The starting design is a 124-residue nanobody (VHH) with no well-defined pose on its target, a C-type lectin domain-containing protein from Diabrotica. All structures and binding effects here come from computation, and none from measurement.

Target: MCFKFVRVFILVNAFLSNYVNAQNLDQFGDPQYQPSLHLITNGNKSYYIGDIFQGNFFRSEQFCRQHGMNLVSISSSEENDFLKTVIVKQGKKSGDESDEFWTSGTKLPDSHKWIWFTTGRTIPYFNWLKGQPDSNKDYQCIQAKITNDVLQWSNKDCWEEYHFICETTRAVLEGTAINNDYSHLINARY

Starting nanobody: QVQLQESGGGLVQAGGSLRLSCTVSGRIEDGHMIGWFRQAAGKGREFVAAMIWYKGRTYHTDSVKGRFTISKDSAKNTMYLQMNSLKPEDTAVYYCAHAPRARSELLEKWYANWGQGTQVTVSS

This is the structural model for those sequences.
């Protein structure tokens, strides 16, 4: 003699899981009307190649920040080579294979040390074009261009206008996006 | 659309001074450059000086640094080139030009609109 109620415990979990997966991530106050950027991922970073408009260093950083990103920091030769391949692919689509991009590299804070503005850290790896950096004291921001099949760096006036590259940590963006989207199942206000 | 008109050219003795004016009609936007180029007889047009209009940041070719000063009067929408310590090799037609984007390469190909030029002649 056994009284057992059959409980569909697994089905309830499956419904909650499916419902959470289907929903949008708008609950963290992100502007839902901002267009999604096409991101290119390598390891724990995602990149945006900003080739829609040209801005000075400050406008480029502002654009990246408005989309939850920052101007790119290039911390290794491996990262530099990866970015070269992405720029080449983008340039073939756009028809501009000689484009020029802002990075976050600057010595504006003290006019002495090159830092990545994004990380606040002194730059340990450089890939200067031959004859760079220029000795002009006003050239305090790092721009990158493909020269001789290598992404090479030059210092430029920070007020000059170029295209730009944004970066962010992929795991943080995906985690935030997933949590934002699924907090609306759970947007039952936790 | 931006339109440009130069004035102030003329004949001057070596060591003398001259001020060129460039009056700009039309809207100048952030990041736009206004610059001076010159063309000596039988030669190509070469960069002299330019500024990012809104920021007032200036650039000069090496041969004129310390002798030429670029400035503006925003109320008159006018750019000036003050030329001091003039030399016979400064003899040229001077052109005012507009570029719709700030660039590190101060080449004439980046300049979209041009004035008609003003003659500067420096006699020895």
């Amino acid at each position: 003699m056994c009284f057992k109620f059959v409980r569909v415990f697994i089905l309830v979990n499956a419904f909650l899981s499916n419902y959470v997966n289907a929903q949008n991530l708008d609950q963290f106050g992100d502007p839902q009307y901002q267009p999604s950027l096409h991101l290119i991922t390598n390891g724990n970073k995602s990149y945006y190649i900003g080739d829609i408009f040209q801005g000075n260093f400050f406008r480029s950083e502002q654009f990246c920040r408005q989309h939850g990103m920052n101007l790119v920091s290039i911390s290794s030769s491996e990262e530099n080579d990866f970015l070269k391949t992405v720029i080449v692919k983008q340039g073939k689509k756009s028809g501009d294979e000689s484009d020029e991009f802002w990075t976050s590299g600057t010595k504006l804070p003290d006019s002495h040390k090159w830092i990545w503005f994004t990380t606040g850290r002194t730059i340990p790896y450089f890939n200067w074009l031959k004859g760079q950096p220029d000795s002009n004291k006003d050239y305090q921001c790092i721009q990158a261009k493909i020269t001789n099949d290598v992404l090479q760096w030059s210092n430029k006036d920070c007020w000059e206008e170029y295209h730009f590259i944004c970066e962010t940590t992929r795991a943080v963006l995906e985690g935030t996006a997933i949590n934002n989207d699924y907090s609306h199942l759970i947007n039952a206000r936790y | 659309q931006v339109q440009l008109q130069e004035s102030g050219g003329g004949l001057v003795q070596a060591g003398g001074s001259l001020r060129l004016s460039c009056t700009v009609s039309g809207r100048i936007e952030d990041g736009h450059m206004i610059g001076w180029f010159r063309q000596a007889a039988g030669k190509g047009r070469e960069f002299v000086a330019a500024m990012i209009w809104y920021k007032g940041r200036t650039y000069h070719t090496d041969s004129v640094k310390g002798r030429f000063t670029i400035s503006k009067d925003s109320a008159k929408n006018t750019m000036y080139l003050q030329m001091n310590s003039l030399k016979p090799e400064d003899t040229a037609v001077y052109y005012c030009a507009h570029a719709p984007r700030a660039r590190s390469e101060l080449l004439e190909k980046w300049y979209a609109n041009w004035g008609q030029g003003t003659q500067v002649t420096v006699s020895s």

Numbering runs sequentially along each chain rather than by an antibody scheme. Changes are always to the nanobody, and each mutant is built on and compared with the running best, initially the starting design.

Problem: Arg103 in CDR3 has no assignable partner. What does R103L do?

Solution: The mutant is predicted to bind worse. Its pose is also uncertain, so no contact explains the loss.

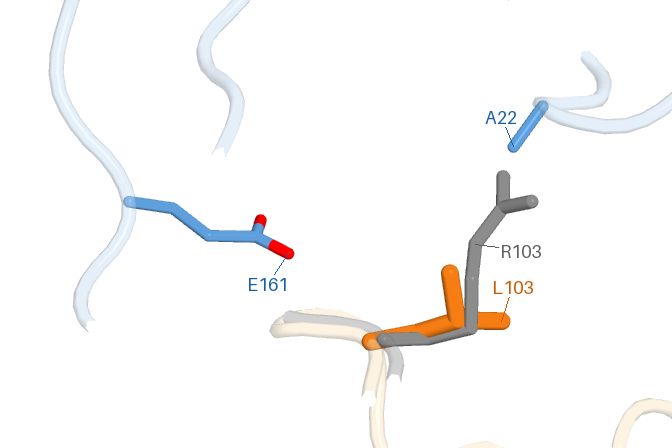
R103L near target Ala22 and Glu161, with old side chains gray, new ones orange and target residues blue throughout the close-ups. Dashes in these pictures mark polar contacts in a single prediction; only those that persist from model to model count as bonds in the text.

Problem: Neighboring Ser104 also lacks a known partner. How does S104R fare?

Solution: It is inferior by the score. The added positive charge brings no settled pose.

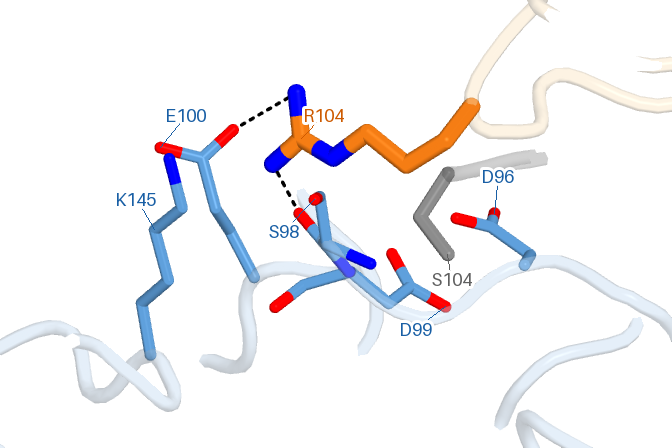
S104R with target Asp96, Ser98, Asp99, Glu100 and Lys145.

Problem: K55W/R101N/S104W replaces three unplaced residues, one in CDR2 and two in CDR3. What follows?

Solution: Predicted binding weakens. The pose stays unresolved, and no single change can be blamed.

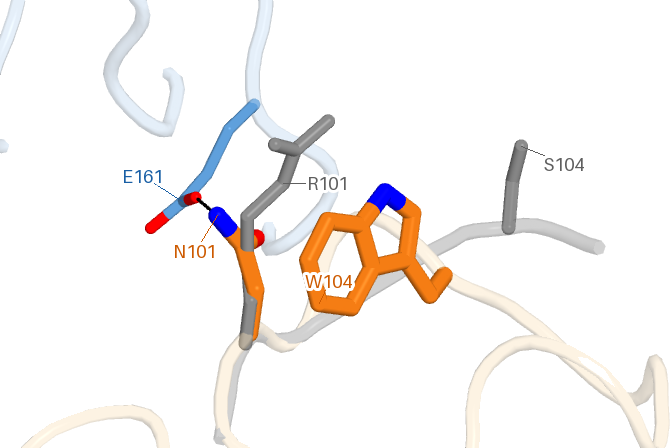
S104W and R101N with target Glu161.

Problem: What about D30N, which neutralizes a CDR1 aspartate with no established contact?

Solution: This mutant is predicted to bind worse, again without a reliable interface to show why.

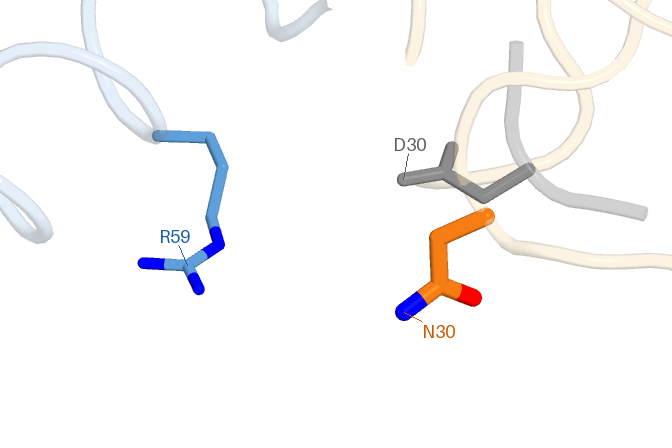
D30N with target Arg59.

Problem: K55P/R103L replaces two positive residues, neither with a defined partner. How does the pair do?

Solution: It is predicted to bind better and becomes the running best. A pose emerges, with Pro55 against target Trp159 and Leu103 against target Tyr162. Both nonpolar side chains suit these aromatic rings, and proline may also stiffen CDR2. Since R103L alone loses ground, Pro55 makes the difference here, though it may need the leucine.

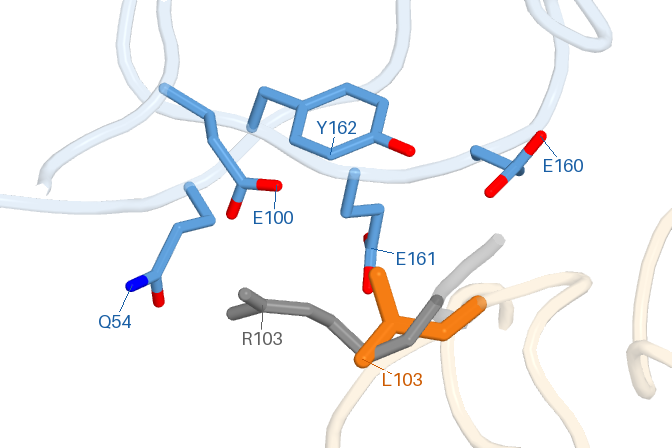
R103L with target Gln54, Glu100, Glu160, Glu161 and Tyr162.

Problem: Gly31 in CDR1 grazes target Glu161, Tyr59 in CDR2 hydrogen-bonds to target Asp157, and Ser104 lies against target Glu160, hydrogen-bonding through backbone and side chain. What comes of G31S/Y59Q/S104R?

Solution: The mutant is far inferior by the score. Its pose becomes uncertain, perhaps because two hydrogen-bonding side chains are replaced at once.

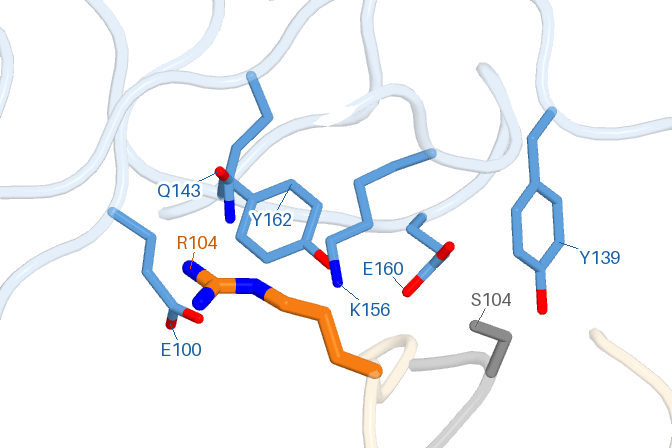
S104R with target Glu100, Tyr139, Gln143, Lys156, Glu160 and Tyr162.

Problem: Asp30 only brushes target Arg59, Ala102 in CDR3 nestles against target Glu161 with backbone hydrogen bonds, and Ser104 holds target Glu160. How does D30W/A102S/S104K compare?

Solution: It is predicted to bind far worse. No dependable pose survives. Disturbing the CDR3 stretch beside the two glutamates is a plausible cause, but the bulky Trp30 could also contribute.

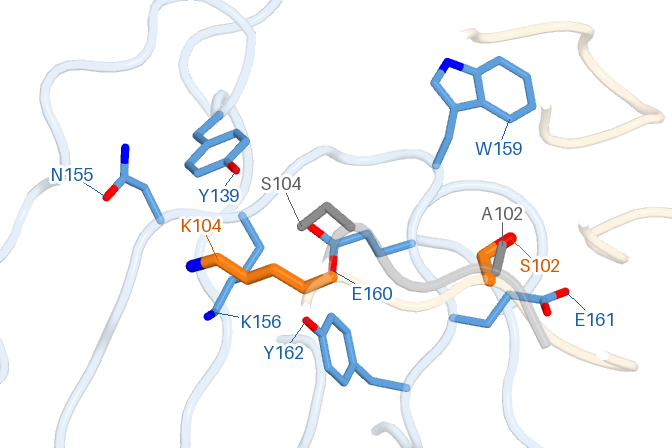
S104K and A102S with target Tyr139, Trp159, Glu160, Glu161 and Tyr162.

Problem: Gly31 makes only glancing contact with target Glu161. What happens with G31I?

Solution: The mutant is predicted to bind far better and takes over as the running best. Ile31 has no lasting target contact, but neighboring His32 now rests against target Glu161 and hydrogen-bonds to it, while the nanobody's Arg57 leaves target Trp159. Replacing flexible glycine with a branched residue may shape CDR1 so that the histidine reaches its partner.

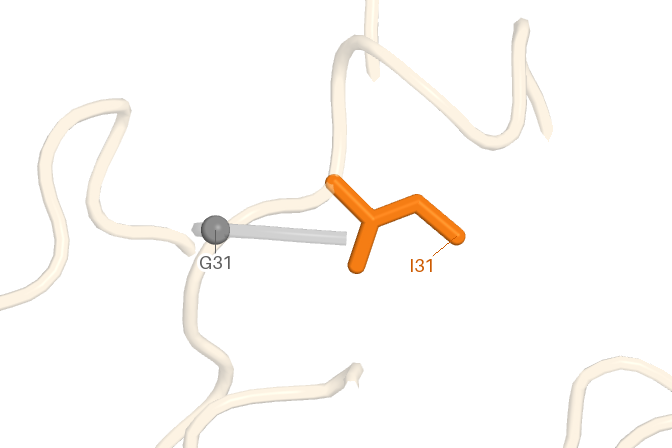
G31I, with no target residue close enough to draw.

Problem: Tyr59 hydrogen-bonds to target Asp157. What does Y59K do beside this acid?

Solution: It is far inferior by the score. Lys59 forms a salt bridge with target Glu160 instead, and Arg57 shifts its packing from target Asp157 to Trp159. Meanwhile, Ser104 loses a hydrogen bond to Glu160, and Leu103 comes off target Tyr162. The lysine may compete with CDR3 for the glutamate, so that one new ion pair costs several existing contacts.

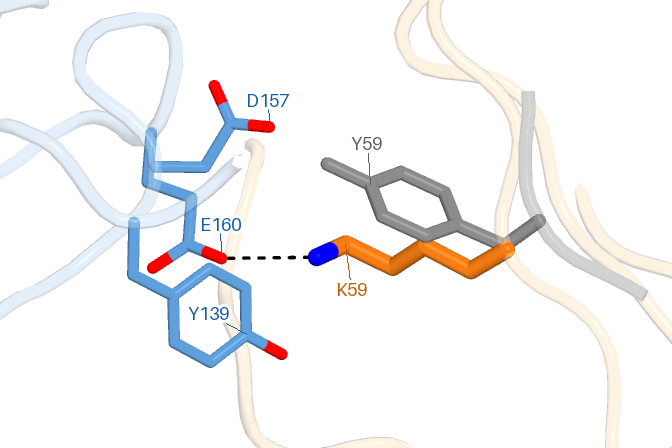
Y59K with target Tyr139, Asp157 and Glu160.

Problem: Tyr54 in CDR2 leans on target Trp159. What is the effect of removing its hydroxyl with Y54F?

Solution: Predicted binding is about the same, and the running best keeps its tyrosine. Phe54 meets the same tryptophan, suggesting that the ring supplies the contact and the hydroxyl adds little.

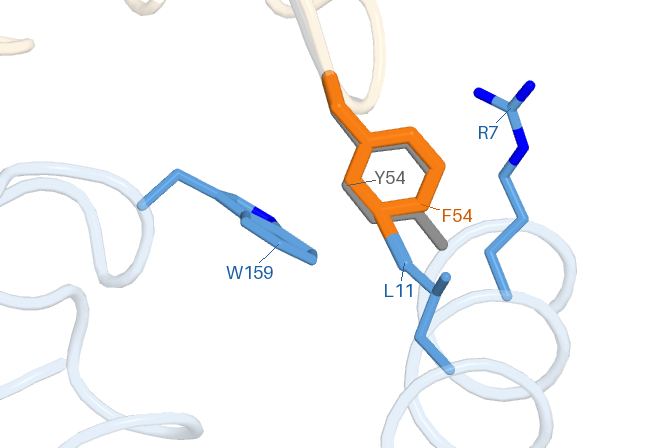
Y54F with target Arg7, Leu11 and Trp159.

Problem: Ile52 in CDR2 also touches target Trp159. How does I52S fare?

Solution: This mutant is predicted to bind far worse, and the pose is no longer reliable. Small, polar serine probably cannot replace the hydrophobic surface that isoleucine presents to the indole ring.

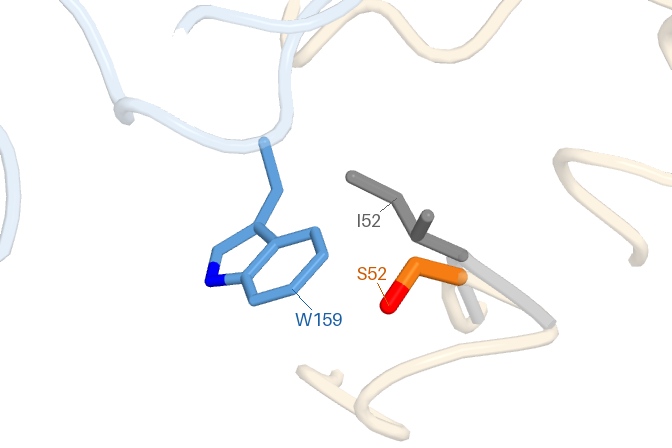
I52S with target Trp159.

Problem: Met33 in CDR1 and Leu107 in CDR3 have no persistent target contact, while Ser104 hydrogen-bonds to target Glu160. What does M33Q/S104R/L107R give?

Solution: It is superior by the score, and all three changes enter the running best. Arg104 forms salt bridges with target Asp138 and Asp157 and lies along Tyr139 and Glu160, while Gln33 and Arg107 make no consistent contact. Arg57 returns to target Trp159, and Leu103 gains contact with Glu160. His32 loses its packing on target Glu161, and Arg57 and Tyr59 lose their respective packing and hydrogen bond with Asp157.

A long, positive side chain suits this acidic patch, but the gain belongs to the trio. S104R appears in two earlier losing mutants, so any benefit probably depends on the surrounding residues.

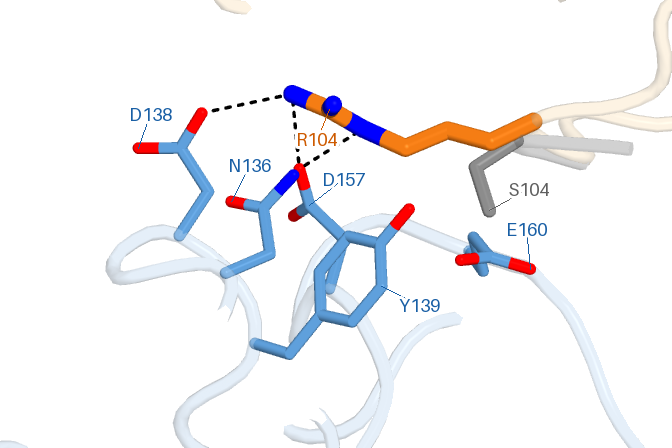
S104R with target Asn136, Asp138, Tyr139, Asp157 and Glu160.

Problem: Pro55 sits on target Trp159, and Ala102 on target Glu161. Arg101 lies against target Gln54, forms a salt bridge with Glu100 and hydrogen-bonds to the Glu161 backbone. What follows from P55I/R101L/A102Y?

Solution: The mutant is predicted to bind far worse, and its placement is uncertain. Leucine cannot make arginine's polar bonds, tyrosine may crowd the close backbone approach, and isoleucine lacks proline's constraint. Any of these could contribute.

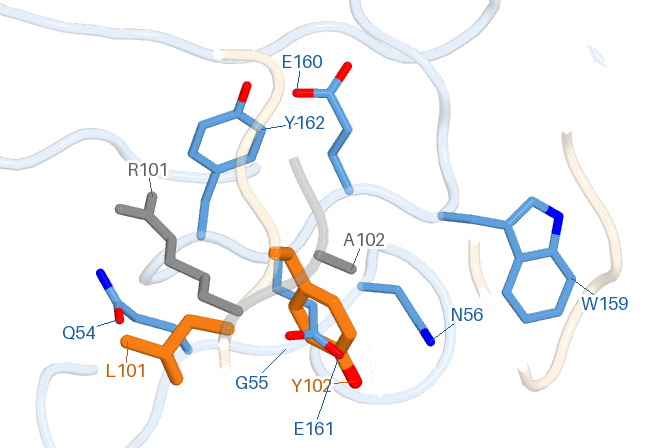
A102Y and R101L with target Gln54, Trp159, Glu160, Glu161 and Tyr162.

Problem: Glu105 in CDR3 has no regular partner on the target. What does shortening it with E105D do?

Solution: The mutant is superior by the score and becomes the running best. Asp105 has no regular partner either, and Leu103 loses its contact with target Glu160. The contacts do not explain the gain.

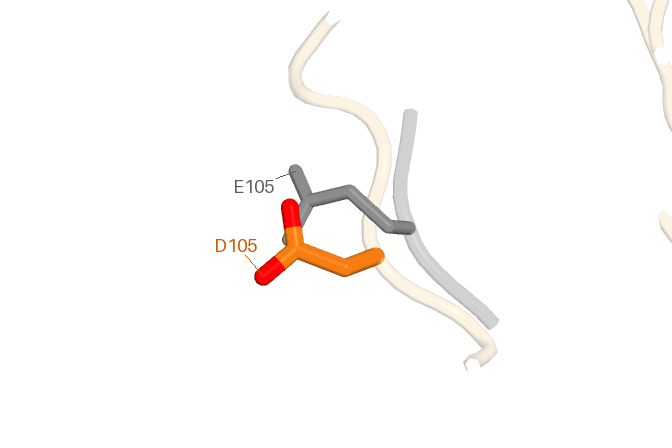
E105D, with no target residue within drawing range.

Problem: Leu103 rests on target Tyr162. How does L103F compare?

Solution: It is predicted to bind worse, so leucine stays. Phe103 still touches the tyrosine, leaving the cause unclear, though its larger, rigid ring may fit less comfortably.

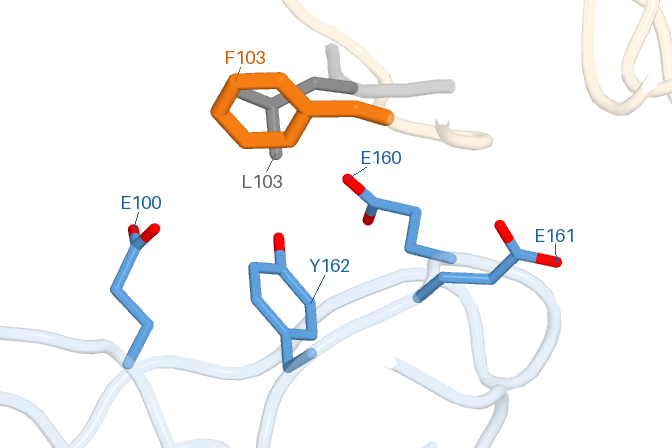
L103F with target Glu100, Glu160, Glu161 and Tyr162.

The best design overall carries G31I/M33Q/K55P/R103L/S104R/E105D/L107R. It has a confidently modelled interface and is predicted to bind far better than the start.

Final nanobody: QVQLQESGGGLVQAGGSLRLSCTVSGRIEDIHQIGWFRQAAGKGREFVAAMIWYPGRTYHTDSVKGRFTISKDSAKNTMYLQMNSLKPEDTAVYYCAHAPRALRDLREKWYANWGQGTQVTVSS

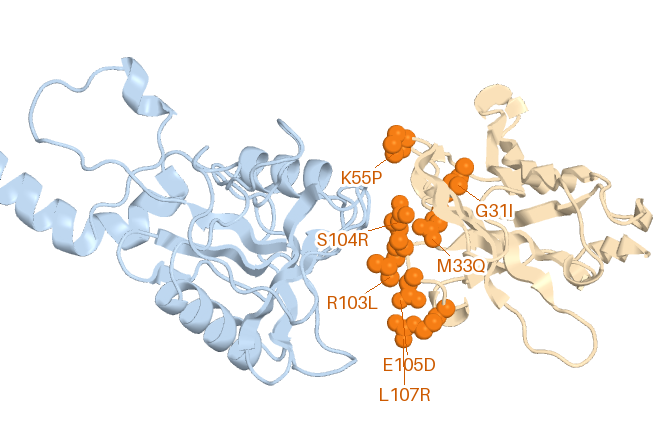
The whole final complex, with the target pale blue, the nanobody pale orange and side chains that differ from the start as orange spheres.

What does this target want from a binder? The predictions favor nonpolar cover for the aromatic residues in its loops and positive or hydrogen-bonding partners for the surrounding acids. Target Trp159 takes the nanobody's Ile52, Pro55 and an aromatic ring at position 54, while target Tyr162 takes Leu103. The nanobody's Arg57 and Arg104 pair with target Asp138 and Asp157, and Arg101 pairs with target Glu100. Target Glu161 is held by His32 and the backbone of small Ala102. Behind the contact surface, the predictions favor Ile31 over glycine and Asp105 over glutamate.

They disfavor serine at nanobody position 52, lysine at 59 and phenylalanine at 103, and less directly they argue against replacing Arg101 or enlarging Ala102. Even on this acidic surface, added positive charge appears useful only where it fits with the neighboring contacts.